The target is a bacterial carrier domain-containing protein.

Target sequence: MQDEKQDLELFDKLVGHIGEFVERDVSHLTPRSHLNNSIEGMSSLKMIELLLYLEDCFGVDFEESAMDKLETMQDLEDYIRQTQDAARQQA

Starting nanobody, numbered sequentially along the chain: EVQLVESGGGLVQPGGSLTLSCAASGFTFSDSAWAWYRQAPGKKRELVAGIGDGGETLYMDSVKGRFTISRDNAKNSVYLQMNSLRAEDTAVYYCARFHPDSETGAIVLHWGQGTLVTVSS

Folding the sequences together gives this model.
Amino acid sequence: MQDEKQDLELFDKLVGHIGEFVERDVSHLTPRSHLNNSIEGMSSLKMIELLLYLEDCFGVDFEESAMDKLETMQDLEDYIRQTQDAARQQA
Amino acid sequence: EVQLVESGGGLVQPGGSLTLSCAASGFTFSDSAWAWYRQAPGKKRELVAGIGDGGETLYMDSVKGRFTISRDNAKNSVYLQMNSLRAEDTAVYYCARFHPDSETGAIVLHWGQGTLVTVSS
Repeated sequence: MQDEKQDLELFDKLVGHIGEFVERDVSHLTPRSHLNNSIEGMSSLKMIELLLYLEDCFGVDFEESAMDKLETMQDLEDYIRQTQDAARQQA
Repeated sequence: EVQLVESGGGLVQPGGSLTLSCAASGFTFSDSAWAWYRQAPGKKRELVAGIGDGGETLYMDSVKGRFTISRDNAKNSVYLQMNSLRAEDTAVYYCARFHPDSETGAIVLHWGQGTLVTVSS
């Protein structure tokens, strides 16, 4: 229950920030949505810009060597959570 | 496995110029996008410039008119020409490459190790 609530809260924040970035309604996104074709107008260059935007929003660093593929929204959320957890342990 | 190697960093006076290069070893992806990021000590990493597979570019506001990103697909490389350098441009500069995997649709990311640019009077 607590972990599920925290997961939904992070995913909702992620979707919210993506919507702010693309300036469109993206409430249709689910954890299984593919990043490369679920958001209208998302080019490879725009994806680079989005990742930087999300780094700022969540205070994370996607430069970590462990991130080598992103396929779905769940992958992106998982990466954010991992990086946030590492940062909290260091703080 | 693809590796990205940056070069061209160094010490330069304010108002000077540098050209950064980043070359990928191994397989060439024609539908890739490239970007340059930078991170100053104690600061967040920030996108400096990007170039898409169609040649479209973007720049952060503070470098527009001073920096130019370009690509050479034959050499599997991306470049950042930096002119009119300022002390605020001092940072470690990283190249990044993004491409979709044609089989899975996943976005595959490769990062360089970074090259230091110091602008000092």

All structures and outcomes described here are computed predictions, and none has been measured in an experiment.

The first round makes two mutations in the binder's CDR3 loop, Pro100→Phe and Leu109→Phe. Pro100 only grazes target Ser44, while Leu109 rests against target Met67 and Leu70 and shares a backbone hydrogen bond with Asp68. Predicted affinity is higher, and the double mutant becomes the parent sequence, on which further mutations are made and judged. Phe100 lies against target Asn36 and Met47, and Phe109 against Ile48 and Met67. The rings probably cover more nonpolar surface, though neither can be credited separately.

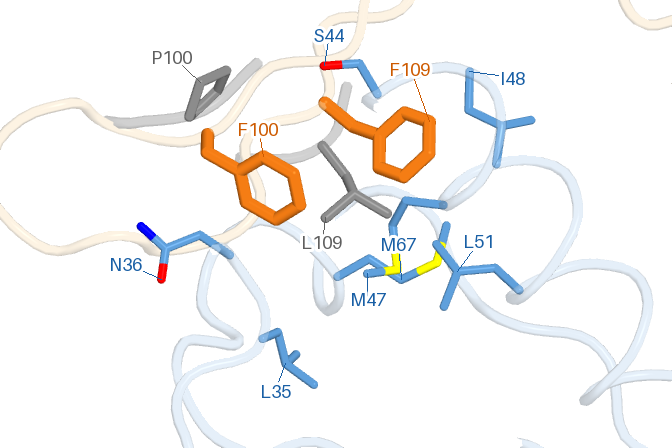
Pro100→Phe and Leu109→Phe near target Asn36, Met47, Ile48 and Met67, with old side chains in gray, new ones in orange and target residues in blue. Throughout, dashed lines are the polar contacts of just the one model drawn; the description keeps to bonds found in a majority of the models.

Round two tries Ala106→Asp in CDR3, where the alanine touches target Glu71. The modelled interaction gets weaker, so alanine stays. Asp106 reaches target Lys69 but also brings its negative charge close to Glu71, and that repulsion likely outweighs any help from the lysine.

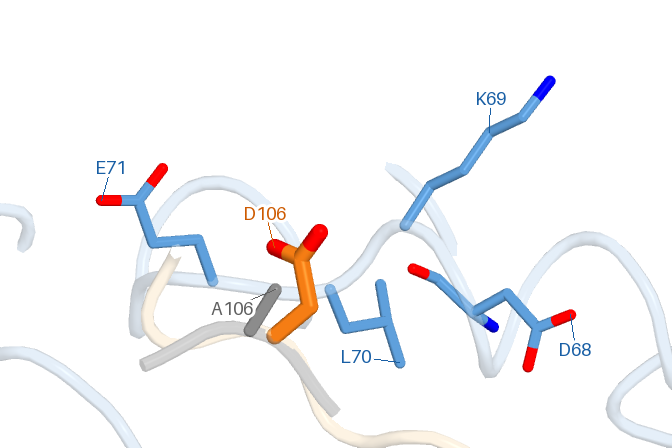
Ala106→Asp beside target Asp68, Lys69, Leu70 and Glu71.

In round three, His99→Tyr changes a CDR3 residue that has only glancing contact with target Ser44. The ranking is about the same, and the parent sequence keeps histidine. Tyrosine is just as marginal a neighbor of Ser44, which suggests that this side chain contributes little to the interface.

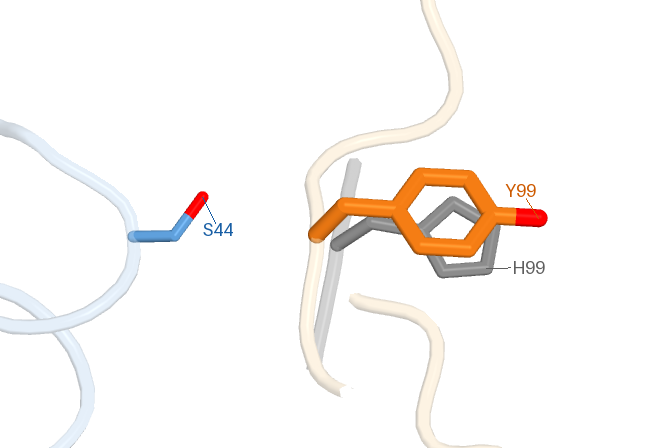
His99→Tyr with target Ser44.

Gly105→Ala, in round four, adds a methyl group where CDR3 brushes target Asn36 and Leu70. This variant is predicted to bind worse and is set aside. Ala105 touches target His34 and hydrogen-bonds to it through the backbone. Elsewhere, binder Phe109 gains a backbone hydrogen bond with target Asp68, and binder Phe98 loses contact with target Ser44. These changes do not readily explain the decline; the loop may need the backbone freedom of glycine.

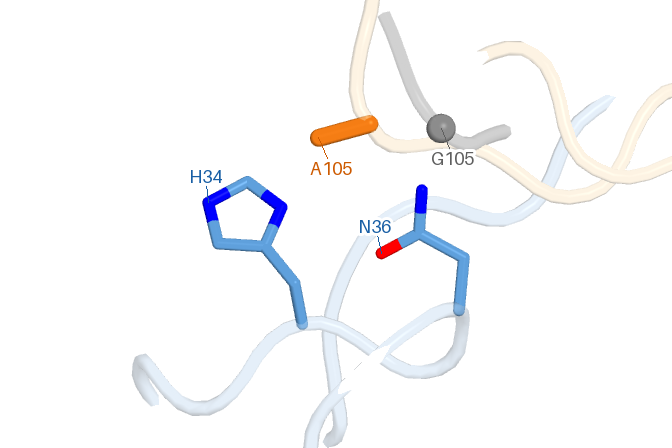
Gly105→Ala next to target His34 and Asn36.

Round five moves to CDR2 with Glu56→Phe, replacing a glutamate that leans on target Leu45. The mutant ranks lower, and glutamate is retained. The complex cannot be modelled with confidence, so there are no reliable new contacts to explain why a hydrophobic ring fares poorly at a position beside a leucine.

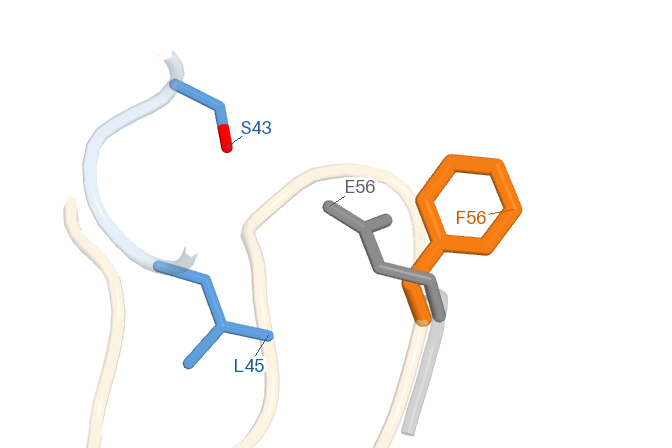
Glu56→Phe with target Ser43 and Leu45.

Round six introduces Phe98→Val in CDR3, where the ring sits against target Ser44 and Ile48. Predicted affinity is much higher, and valine enters the parent sequence. It keeps the Ile48 contact while its backbone hydrogen-bonds to Ser44. In the binder's framework, Leu47 now reaches target Ile48, and Lys44 gains a salt bridge with target Glu55 and a hydrogen bond to the backbone of Phe62. A compact side chain plausibly lets the binder settle against a helix that the ring crowds.

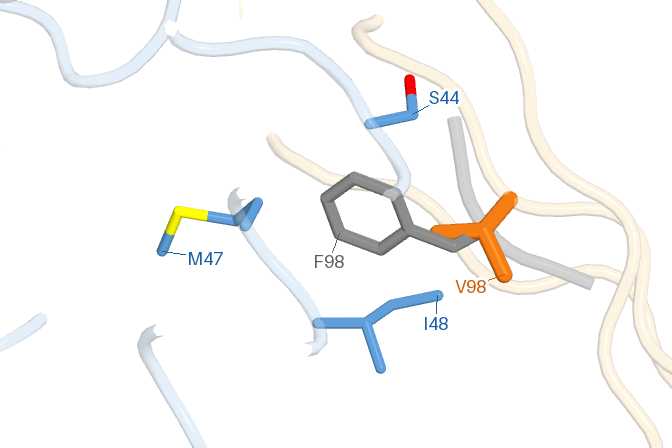
Phe98→Val facing target Ser44, Met47 and Ile48.

In round seven, Phe100→Ile removes a binder ring that now spans target Asn36, Met42, Ser43 and Met47. The modelled interaction weakens, leaving the parent sequence as it is. Of those partners isoleucine holds only Asn36, and binder Tyr37 also loses target Glu64. Hydrophobicity alone seems insufficient here, since the shorter, branched side chain does not reach the methionines.

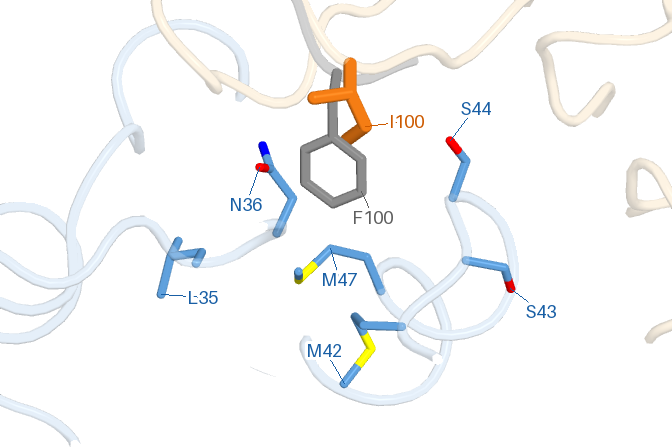
Phe100→Ile among target Asn36, Met42, Ser43 and Met47.

Round eight pairs Ala35→Ser in CDR1 with Gly105→Ile in CDR3. The alanine is in faint contact with target Ile48, as the glycine is with target Asn36. Together they lower predicted affinity, and neither is kept. Ser35 remains at the fringe of Ile48, Ile105 meets target His34, and binder Lys44 loses its links to target Glu55 and Phe62. A preference for glycine at 105 would fit both this result and round four, but the serine may share the blame.

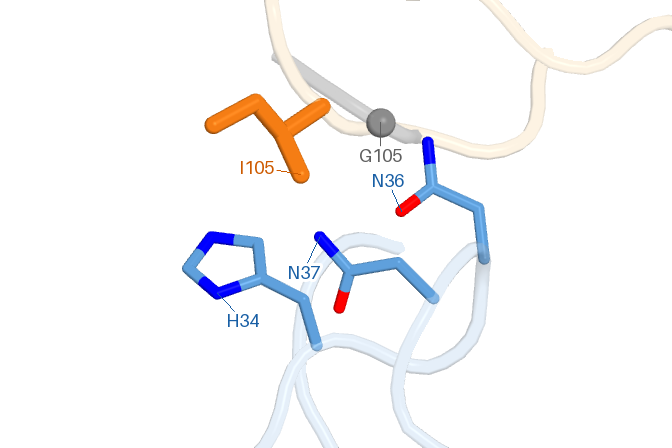
Gly105→Ile near target His34, Asn36 and Asn37.

The mutation in round nine is Ile107→Leu, at a CDR3 residue that contacts target Met47 and forms a backbone hydrogen bond with Leu70. The variant is predicted to bind better and becomes the parent sequence. Leu107 touches both Ser44 and Met47 of the target, and its backbone pairs with Asp68 instead. Binder Phe100 gains target Ser44, and binder Thr104 gains target Glu71. Moving the side-chain branch one carbon outward apparently improves the loop's fit without sacrificing nonpolar character.

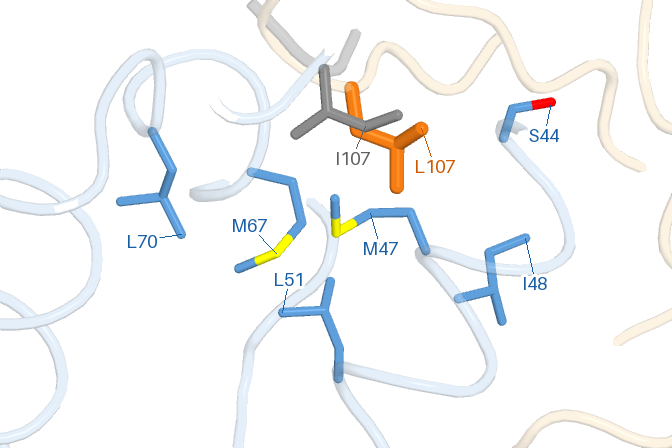
Ile107→Leu among target Ser44, Met47, Met67 and Leu70.

Round ten tests Ala33→Thr in CDR1, where the alanine lies against target Leu45. Predicted affinity is essentially unchanged, and alanine remains. Threonine preserves the contact and adds hydrogen bonds to target Ser44 and the backbone of Leu45. These may do no more than repay the cost of taking polar groups away from water.

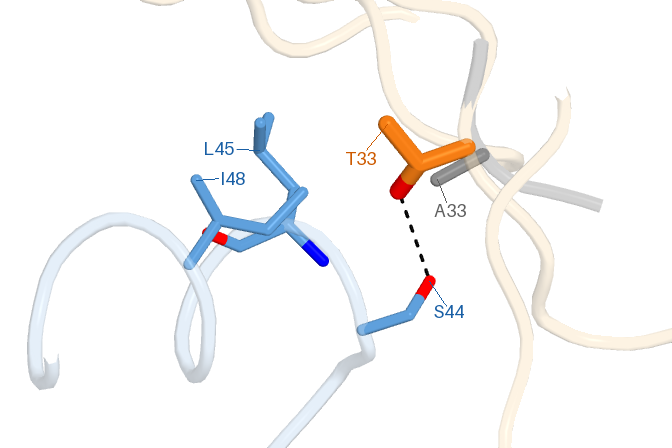
Ala33→Thr beside target Ser44, Leu45 and Ile48.

Round eleven combines Gly50→Tyr in CDR2 with Leu107→Arg in CDR3. Gly50 scarcely reaches target Leu45, whereas Leu107 contacts target Ser44 and Met47 and bonds to the backbone of Asp68. The pair ranks far lower and is dropped. No dependable arrangement of the complex emerges, so any explanation is tentative: tyrosine may lack room, arginine may put a charge in nonpolar surroundings, or both.

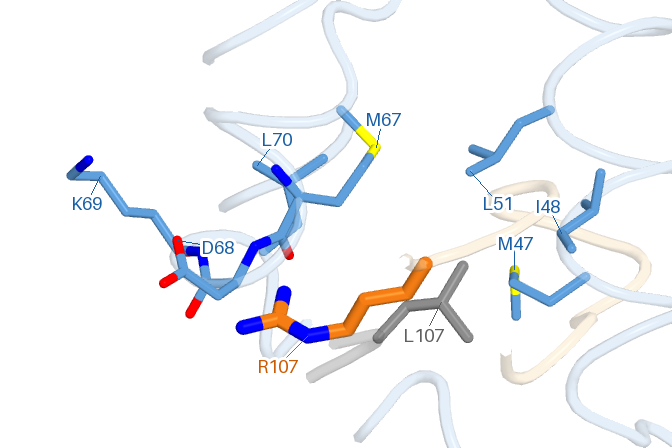
Leu107→Arg, laid onto the parent sequence's pose, near target Met47, Ile48, Met67 and Leu70.

In round twelve, Leu58→Asp in CDR2 accompanies Leu107→Phe. Binder Leu58 rests on target Leu45 and Glu49, and Leu107 on target Ser44 and Met47. The modelled interaction gets weaker, so both leucines stay. The binder shifts position, with Phe107 spreading over target Leu35, Asn36, Met42, Ser44 and Met47, while Asp58 gives up Leu45 and sits near the like charge of Glu49. Repulsion is a plausible cause, although the larger ring could also be displacing the binder.

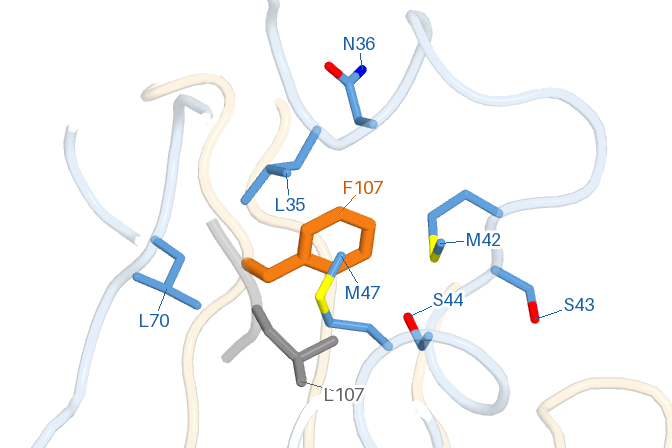
Leu107→Phe among target Leu35, Asn36, Met42, Ser44 and Met47.

Val98→Tyr, in round thirteen, replaces the binder valine that touches target Ile48. Predicted affinity is far lower, and valine is kept. Tyrosine still contacts Ile48, but the backbone of binder Leu107 pairs with target Leu70, and binder Thr104 and Ala106 lose target Glu71 and Asp68, respectively. With phenylalanine and tyrosine both well behind valine, the site appears too tight for an aromatic ring.

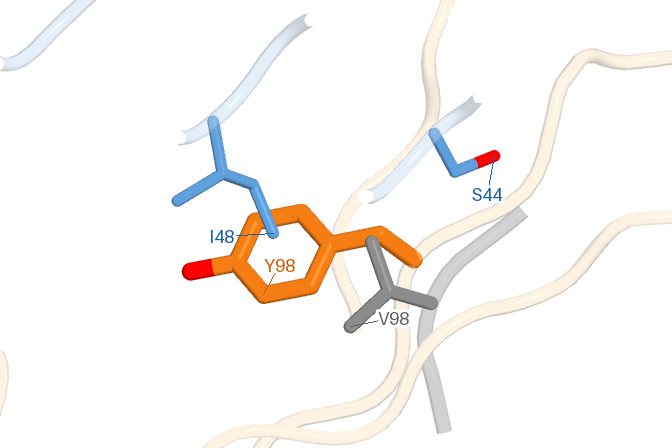
Val98→Tyr facing target Ser44 and Ile48.

Round fourteen makes Leu107→Asp alone, at the binder position that meets target Ser44, Met47 and the Asp68 backbone. The mutant is predicted to bind much worse and is discarded. Aspartate hydrogen-bonds to target Asn36 and still touches Met47, but the backbone pairing disappears, and binder Phe100 loses target Met42 and Ser43. Burying a carboxylate in this largely nonpolar site probably costs far more than the new bond returns.

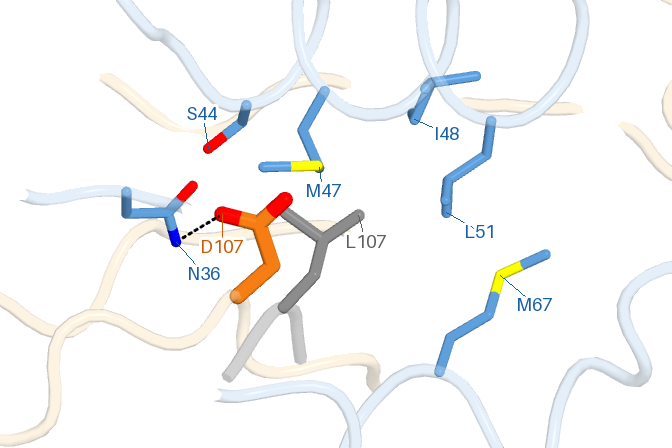
Leu107→Asp near target Asn36, Ser44, Met47 and Met67.

Round fifteen brings His99→Tyr and Phe100→Ile together. Binder His99 skims target Ser44, while Phe100 covers target Asn36, Met42, Ser43, Ser44 and Met47. The combination ranks lower and is not carried forward. Tyr99 stays peripheral, and Ile100 retains Asn36, Ser43 and Ser44, adding a backbone hydrogen bond to Ser44 but losing both methionines. Given how each mutation fares singly in earlier rounds, removal of the Phe100 ring is the likelier cause.

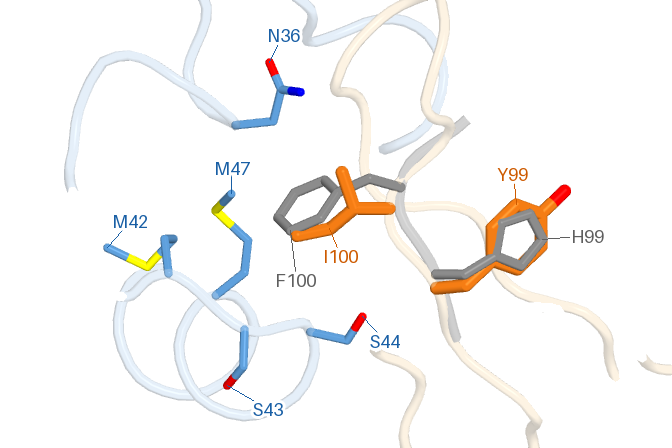
His99→Tyr and Phe100→Ile with target Asn36, Met42, Ser43, Ser44 and Met47.

In round sixteen, Thr104→Pro alters a CDR3 residue lying against target Glu71. The modelled interaction is weaker, so threonine remains. Proline maintains that contact, but binder Phe100 loses target Ser43. The contacts offer little explanation; proline's constrained backbone may distort the loop.

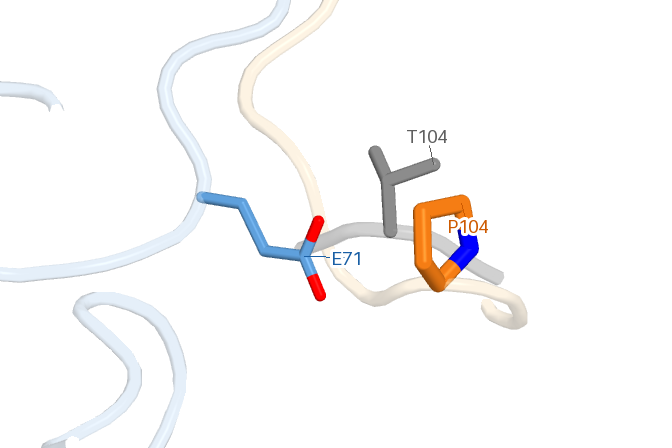
Thr104→Pro beside target Glu71.

Round seventeen joins Leu58→Met in CDR2 with Phe109→Asn in CDR3. The leucine contacts target Leu45 and Glu49, and the phenylalanine target Glu64 and Met67. Predicted affinity falls sharply, and the parent sequence stands. Met58 keeps only Glu49, while Asn109 trades the ring's contacts for a backbone hydrogen bond to target Asp68. Lost nonpolar contact at Met67 and Leu45 likely accounts for the drop, in proportions this pair cannot reveal.

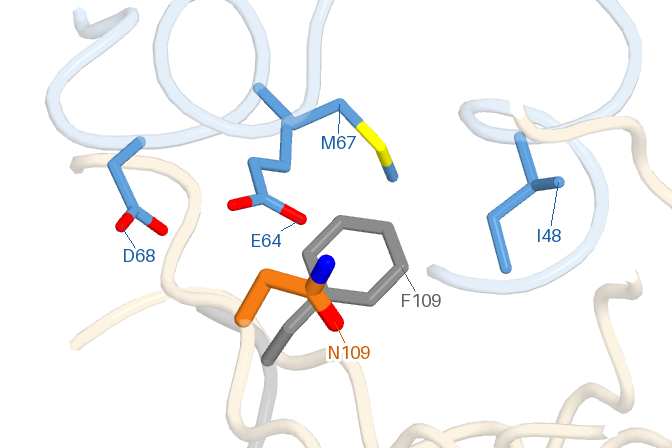
Phe109→Asn near target Ile48, Glu64, Met67 and Asp68.

Round eighteen makes Thr104→His and Ala106→His in CDR3, where the old residues touch target Glu71 and Asp68, respectively. The variant ranks about level with the parent sequence, which is retained. Each histidine keeps its predecessor's partner, and binder Leu107 gains contact with target Met67 while losing its backbone bond to Asp68. These positions seem to have room for larger side chains, with no evident net benefit.

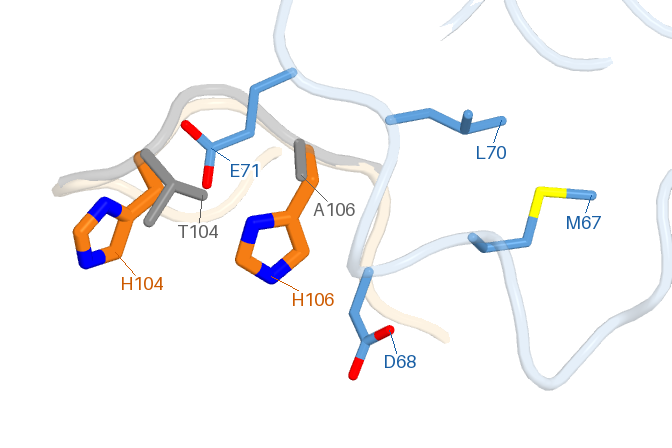
Thr104→His and Ala106→His alongside target Met67, Asp68, Leu70 and Glu71.

The best design overall comes from round nine. It carries Phe98→Val, Pro100→Phe, Ile107→Leu and Leu109→Phe, has a confidently modelled interface, and is predicted to bind far better than the starting nanobody.

Its sequence: EVQLVESGGGLVQPGGSLTLSCAASGFTFSDSAWAWYRQAPGKKRELVAGIGDGGETLYMDSVKGRFTISRDNAKNSVYLQMNSLRAEDTAVYYCARVHFDSETGALVFHWGQGTLVTVSS

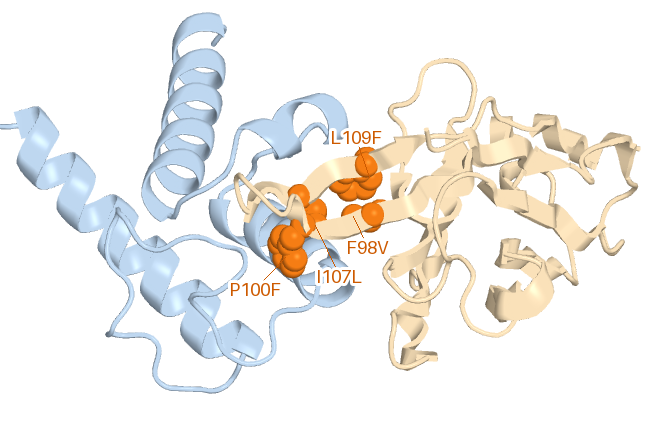
The whole final complex, with the target in pale blue, the binder in pale orange and the side chains that differ from the start as orange spheres.

Against this target, the predictions favor a CDR3 that fits nonpolar side chains to the surface around target Met42, Met47, Ile48 and Met67. On the binder, that means a compact valine at 98, a phenylalanine reaching the methionines at 100, and a leucine at 107 whose backbone pairs with target Asp68. Phenylalanine at 109 and leucine at 58 also appear suitable, though the evidence comes only from paired mutations. The binder's framework supports this core in the model, with Tyr37 and Trp111 against target Glu64, Leu47 and Met60 against target Leu52, and Lys44 in a salt bridge with target Asp61.

The predictions disfavor an aromatic ring at binder position 98, charge at 107, and new acidic residues near target Glu71 or, less certainly, Glu49. They also favor leaving binder Gly105 and Glu56 alone and keeping proline out of position 104. Added hydrogen bonds or contacts do not by themselves raise predicted affinity; the gains come with side chains whose size and shape appear to match the site.